Client: The target is an XRE family transcriptional regulator from Capnocytophaga, possibly just one domain of it. What kind of site does it offer a nanobody?

Consultant: The site spans beta strands, their neighbouring loops and one side of a helix, mixing hydrophobic side chains, charged groups and exposed backbone. All the structures and outcomes we discuss are computed, and none is measured in an experiment.

Client: Here is the target sequence: MKLQATLYIPENEKDFHIDIYDEKAPDYQIAEIFKKGDKTIIDICNNPNDTHKELDLEEFIKVLTKSYNELNR

And here is the starting nanobody: EVQLVESGGGLVQPGRSLTLSCAASGFTMYYSYVGWYRQAPGKQRELVAAIYRHSITYADSVKGRFTISRDNAKNSIYLQMNSLRPEDTALYYCARVVYDDGDFEFVWGQGTQVTVSS

The predicted pose of the binder on its target:
């Protein structure tokens, strides 16, 4: 699975979130990253029609690192 | 190649309306955070309105006066600006945020000037 990310501001919010999703199936969200107080939170999305997904670990580490740095810079 | 082309700027009197358009090529707008930003003389560029999938965000200063919309078939976004004020005078940019090659970066259009003056 090749990951893509989008930096955006959700409706009625003031701060950026990062949406992480499958590049080839962008309607299926993998995770959302955002700040909650002093903490950087990852909300890992449940897929009720699919019991698991395989991620490339190196790609996941890369996108998580860039997402963390983007929200904390 | 990703391109964003703005149009619709102009000189208008206070209280009037304008519609800005932004046509995109090289990406699908629905899956990108695309929006309108503005820069007045001597000020920093600021978000006006943006849309990502079903989520829409407005700056507080334009809520109730400006409306962003998207036409997925034309791969375009629009900004309907009503009740324009002199403080809305700015160079208005269409922009997309992209995660490319391990970095988040903005892609900007050339901008379209909106001037609100008597």

How do they meet?

Consultant: Numbering runs sequentially along each chain, without an antibody scheme. In the binder's CDR1, Tyr31 lies against target Pro26 and Asp27, and Tyr33 against Leu7, Tyr8, Ile9 and Phe16. In CDR2, Tyr52 and Arg53 engage target Asp19, while Ser55 and Thr57 hydrogen-bond to the target loop from Ile9 to Glu11. Framework Asp60 pairs with target Lys14, and CDR3 lies across strand and helix. Each round mutates the template, meaning the best design so far.

Client: Round 1 is Thr57Ala/Val97Leu/Asp103Leu, across CDR2 and CDR3. What happens?

Consultant: Predicted binding is about the same, so the template stays. Ala57 still touches target Ile9 but gives up threonine's hydrogen bonds to the Ile9 and Pro10 backbone. Leu97 meets target Leu7 as valine does, and Leu103 loses the salt bridge to target Lys66. Binder Ser55 also drops its bond to target Glu11. Either these polar contacts contribute little here, or the mutations offset one another.

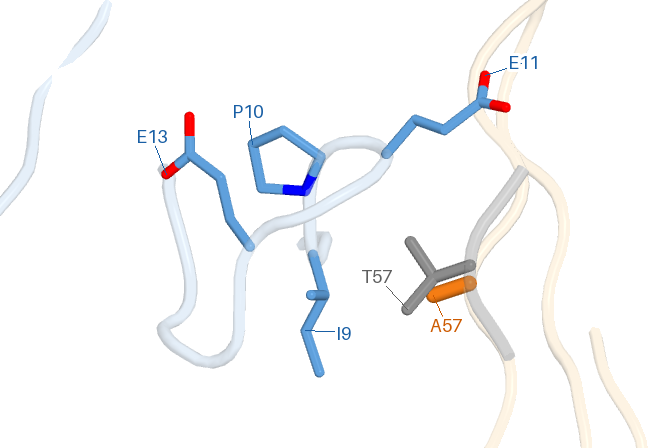
Thr57Ala beside target Ile9, Pro10, Glu11 and Glu13, with the old side chain gray, the new one orange and target residues blue. Only one of the repeated predictions is pictured each time, with dashes for its possible hydrogen bonds; only those that persist from model to model count as bonds in the text.

Client: What about Ser55Leu, in CDR2, for round 2?

Consultant: Predicted binding is weaker. Serine hydrogen-bonds to the backbone of target Glu11, whereas the leucine variant cannot be placed reliably on the target. Leucine is bulkier and has no hydroxyl, and either difference could matter beside this loop.

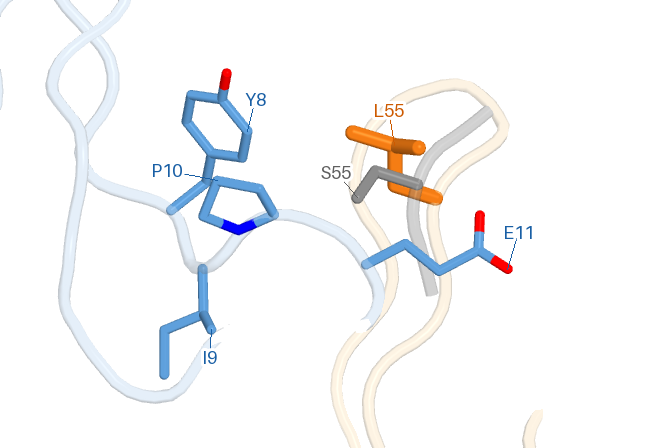
Ser55Leu with target Tyr8, Ile9, Pro10 and Glu11.

Client: Round 3 changes CDR3 with Val97Pro/Asp103Glu/Phe104Asp. How does it fare?

Consultant: It reduces predicted binding, and no dependable bound arrangement emerges. In the template, Val97 touches target Leu7, Asp103 pairs with Lys66, and Phe104 covers a patch formed by target Ala5, Leu7, Ile18, Lys66 and Glu70. A carboxylate on that partly hydrophobic surface is plausibly costly, but proline could also distort the loop, so the blame cannot be assigned.

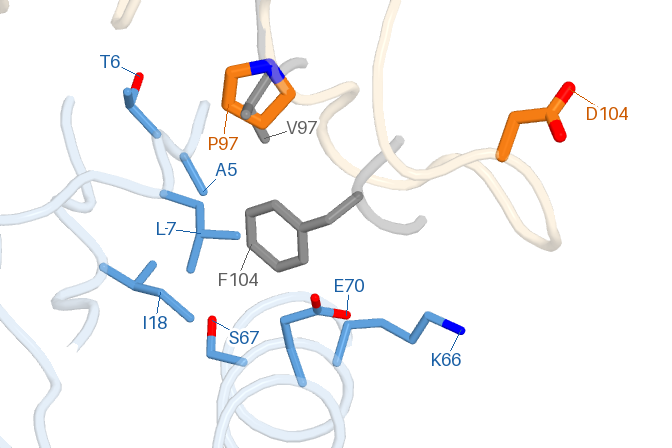
Phe104Asp and Val97Pro laid onto the template's pose, near target Ala5, Leu7, Ile18, Lys66 and Glu70.

Client: And Tyr99Trp, also in CDR3, in round 4?

Consultant: Predicted binding is essentially unchanged, and the mutation is not kept. Tyrosine rests against target Gln4, Ala5, Val63 and Lys66. Tryptophan keeps those neighbours and reaches Lys62 too, but the larger ring brings no evident benefit in this location.

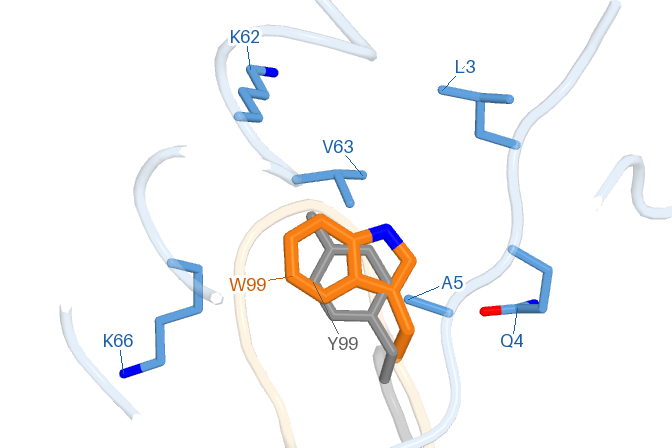
Tyr99Trp among target Gln4, Ala5, Lys62, Val63 and Lys66.

Client: Round 5 tries Tyr99Arg at the same position.

Consultant: That leaves predicted binding about level. Of tyrosine's target partners, arginine retains only Ala5. Elsewhere, binder Phe104 picks up target Thr6, and binder Tyr31 loses a backbone hydrogen bond to target Tyr21. This tolerance suggests that position 99 carries little load in the current template.

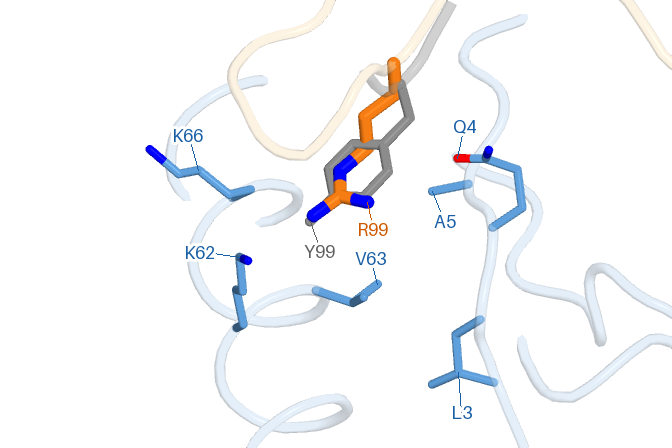
Tyr99Arg among target Gln4, Ala5, Lys62, Val63 and Lys66.

Client: What does Arg53Tyr do to CDR2 in round 6?

Consultant: It weakens predicted binding. Arginine forms salt bridges with target Asp19 and Asp27 and hydrogen-bonds to the Pro26 backbone. With tyrosine, the binder's placement becomes uncertain. The likely reason is that a neutral ring cannot replace a positive charge between acidic side chains.

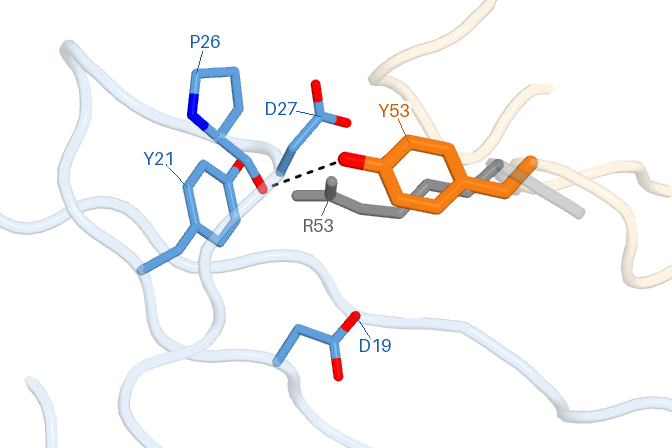
Arg53Tyr with target Asp19, Tyr21, Pro26 and Asp27.

Client: Round 7 is Val97Ile, in CDR3.

Consultant: There is no real change in predicted binding, so the starting design remains the template. The longer side chain keeps target Leu7 and extends to Phe16, while binder Asp101 gains a salt bridge with target Lys62. Added contacts do not necessarily make a better design.

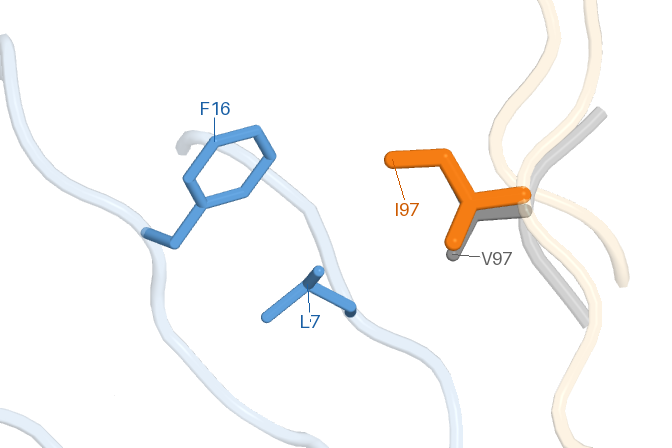
Val97Ile beside target Leu7 and Phe16.

Client: Round 8 combines Ile56Pro/Tyr99Trp/Phe104Ile, in CDR2 and CDR3. What is the result?

Consultant: Predicted binding is stronger, and this becomes the template. Trp99 takes over the patch that Phe104 previously covers, contacting target Ala5, Leu7, Ile18, Lys66, Ser67 and Glu70, while the smaller Ile104 holds only Leu7. Pro56 sits against target Glu11, which isoleucine merely grazes. Binder Arg53 gains target Gln29, although Tyr33 and Val97 lose target Leu7, and Tyr31 loses its bond to target Tyr21.

Tyr99Trp alone is neutral, so shrinking residue 104 may free a better seat for the indole. Proline may also stiffen CDR2. The gain belongs to the combination.

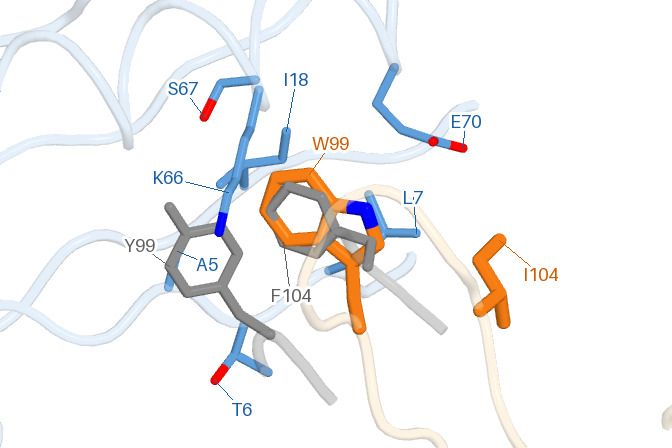
Tyr99Trp and Phe104Ile with target Ala5, Leu7, Ile18, Lys66, Ser67 and Glu70.

Client: How does Thr57Asn, in CDR2, turn out in round 9?

Consultant: Predicted binding is improved, and Asn57 is carried forward. Both side chains lie against target Ile9, but threonine hydrogen-bonds to the backbone of Ile9 and Pro10, and asparagine to that of Pro10 and Glu13. The longer amide apparently matches the spacing of this loop's backbone groups better.

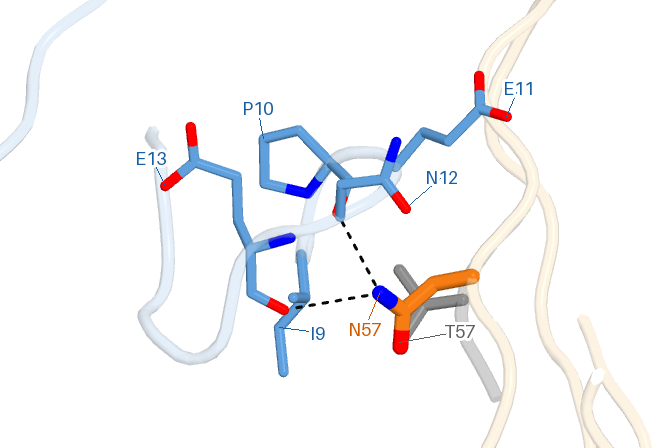
Thr57Asn along the target loop from Ile9 to Glu13.

Client: Round 10 brings Tyr33Ile/Ser55Val/Asn57Ala, in CDR1 and CDR2.

Consultant: Predicted binding is far weaker, with no trustworthy model of the complex. In the template, Tyr33 leans on target Tyr8 and Ile9, while Ser55 and Asn57 bond to the adjoining loop's backbone. None of the replacement side chains can hydrogen-bond, so together they probably undo the hold on that loop. Their separate effects are unknown.

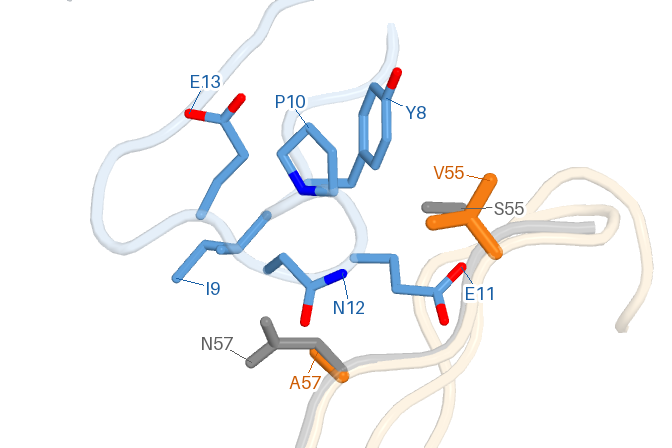
Asn57Ala and Ser55Val laid onto the template's pose, beside target Tyr8 through Glu13.

Client: What comes of Asp101Tyr, in CDR3, in round 11?

Consultant: It gives stronger predicted binding and joins the template. Aspartate only brushes target Lys66. Tyrosine packs against Ala5 and Lys66 and hydrogen-bonds to the Ala5 backbone, and binder Arg53 regains its salt bridge with target Asp27. Tyrosine seems to suit this spot because it can cover nonpolar carbon while also satisfying a polar group on the strand.

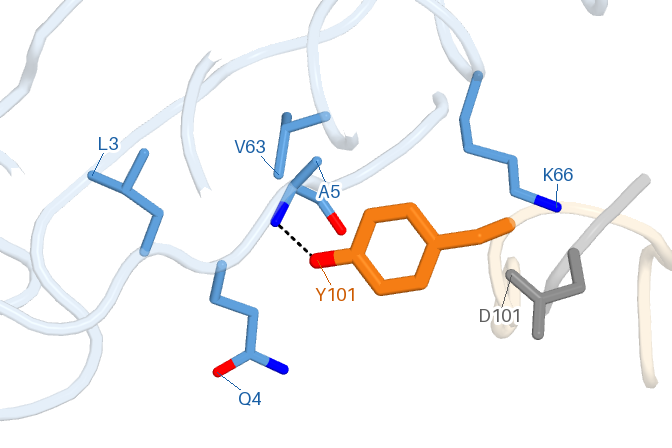
Asp101Tyr with target Leu3, Gln4, Ala5, Val63 and Lys66.

Client: Round 12 mutates its neighbour, with Asp100Val.

Consultant: Predicted binding is sharply reduced. Neither residue has a lasting contact with the target, so direct contacts do not explain it. Elsewhere, binder Tyr101 loses its hydrogen bond to target Ala5, and Tyr31 and Arg53 lose packing against target Asp27 and Gln29, respectively. Aspartate may support a CDR3 shape that the branched, hydrophobic valine disfavors.

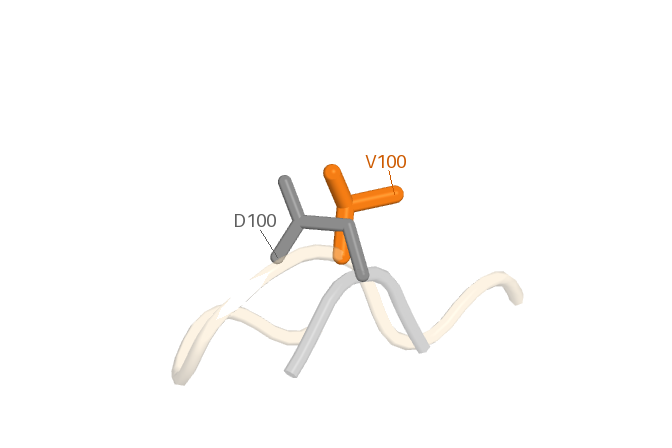
Asp100Val, with no target residue close enough to be drawn.

Client: And Ser55Tyr, in CDR2, for round 13?

Consultant: The result is weaker predicted binding. The ring reaches target Tyr8, but serine's hydrogen bond to the Glu11 backbone disappears, as does binder Tyr31's packing against target Asp27. Tyrosine has a hydroxyl too, though presumably too far out to do the same job.

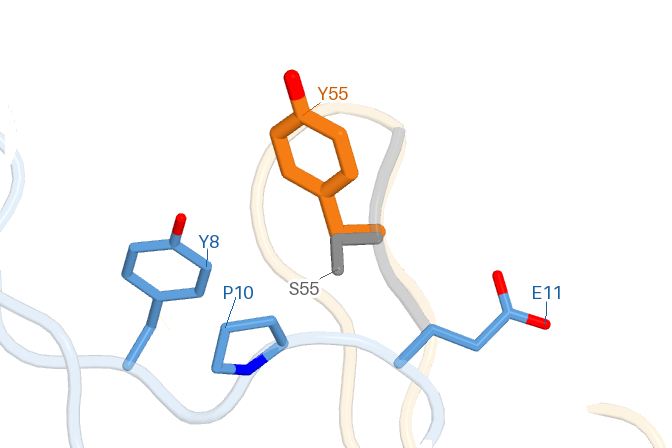
Ser55Tyr beside target Tyr8, Pro10 and Glu11.

Client: Round 14 is Tyr31His/Tyr33Ile/Trp99Tyr, in CDR1 and CDR3. What do the predictions say?

Consultant: Predicted binding is much weaker, and the variant has no convincing docked position. In the template, Tyr31 contacts target Pro26 and Asp27, Tyr33 contacts Tyr8 and Ile9, and Trp99 fills the patch between strands and helix. Each combines packing with hydrogen bonding, so several anchors are probably disturbed at once.

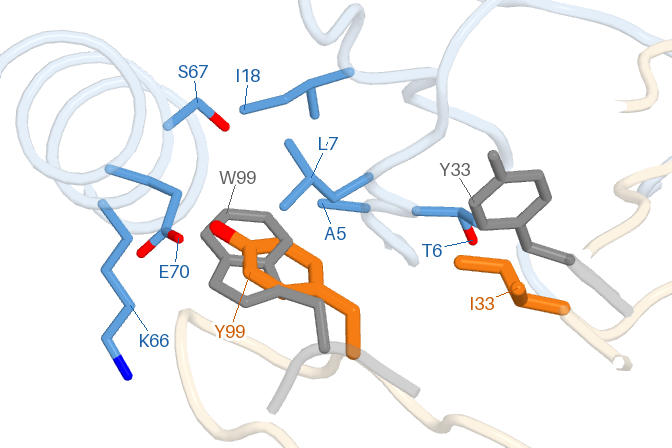
Trp99Tyr and Tyr33Ile, shown with target Ala5, Leu7, Ile18, Lys66, Ser67 and Glu70.

Client: What about Ser55Trp in round 15?

Consultant: Predicted binding is reduced. Tryptophan forfeits the bond to the target's Glu11 backbone and only skims Gln29, while binder Ile104 loses target Phe16. Leucine, tyrosine and tryptophan all fall short of serine, which suggests that this position needs a small polar side chain.

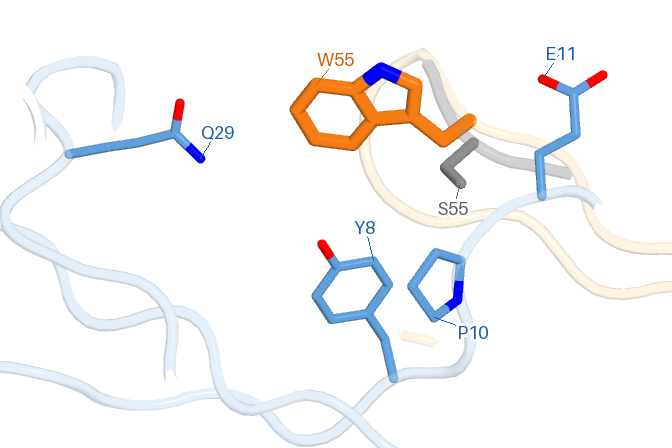
Ser55Trp with target Tyr8, Pro10, Glu11 and Gln29.

Client: Round 16 makes Trp99Tyr on its own.

Consultant: This greatly weakens predicted binding, so tryptophan stays. Tyrosine keeps target Ala5, Leu7, Ile18 and Glu70 as neighbours, but loses Lys66, Ser67 and tryptophan's hydrogen bond to Glu70. Binder Tyr101 also loses its bond to target Ala5, and Ile104 its contact with target Phe16. The two rings are interchangeable in round 4, so the larger one appears to matter once it occupies the patch vacated by Phe104.

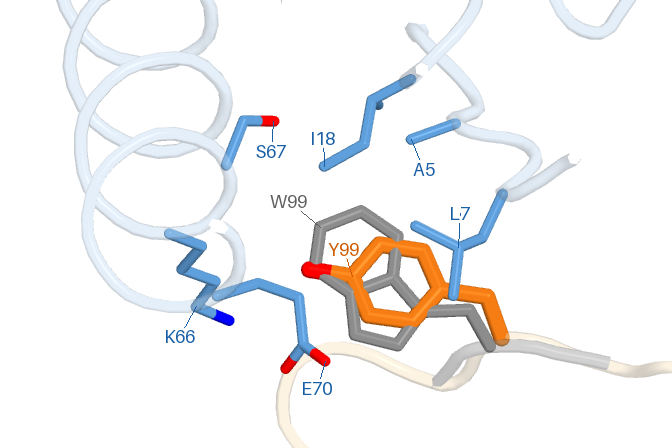
Trp99Tyr among target Ala5, Leu7, Ile18, Lys66, Ser67 and Glu70.

Client: Which design comes out best overall?

Consultant: The round 11 template, carrying Ile56Pro/Thr57Asn/Tyr99Trp/Asp101Tyr/Phe104Ile. Its predicted binding is far stronger than the starting design's, although confidence in the modelled interface is only moderate.

Its sequence is: EVQLVESGGGLVQPGRSLTLSCAASGFTMYYSYVGWYRQAPGKQRELVAAIYRHSPNYADSVKGRFTISRDNAKNSIYLQMNSLRPEDTALYYCARVVWDYGDIEFVWGQGTQVTVSS

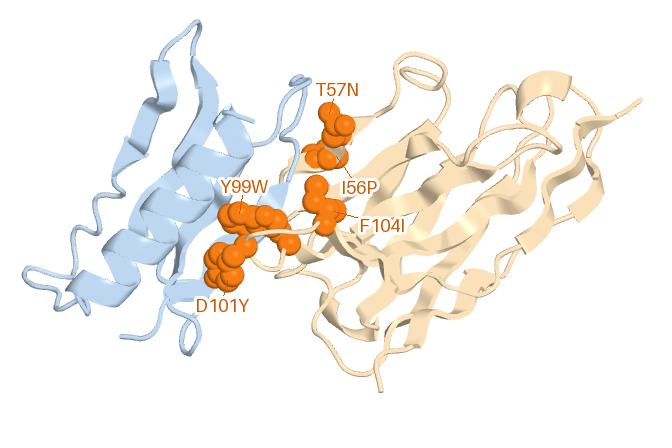
The whole final complex, with the target pale blue, the binder pale orange and side chains that differ from the start as orange spheres.

Client: So what does this target want from a binder?

Consultant: In CDR3, the predictions favor tryptophan at 99, covering target Ala5, Leu7 and Ile18 and bonding to Glu70, alongside a smaller hydrophobic residue at 104. They also favor tyrosine at 101, against target Ala5 and Lys66.

In CDR2, they favor compact polar side chains that reach the target's loop backbone, namely serine at 55 and asparagine at 57, with Pro56 between them as part of a successful combination. Positively charged Arg53 suits target Asp19 and Asp27. Binder Tyr31, Tyr33, Tyr52 and Asp60 supply further contacts, though none is tested alone.

The predictions argue against bulk at 55, swapping the charge at 53 for a neutral ring, shrinking Trp99 once it fills its patch, and stripping several hydrogen-bonding side chains from CDR1 and CDR2 together. They also favor keeping Asp100 over valine, even though it makes no steady contact with the target.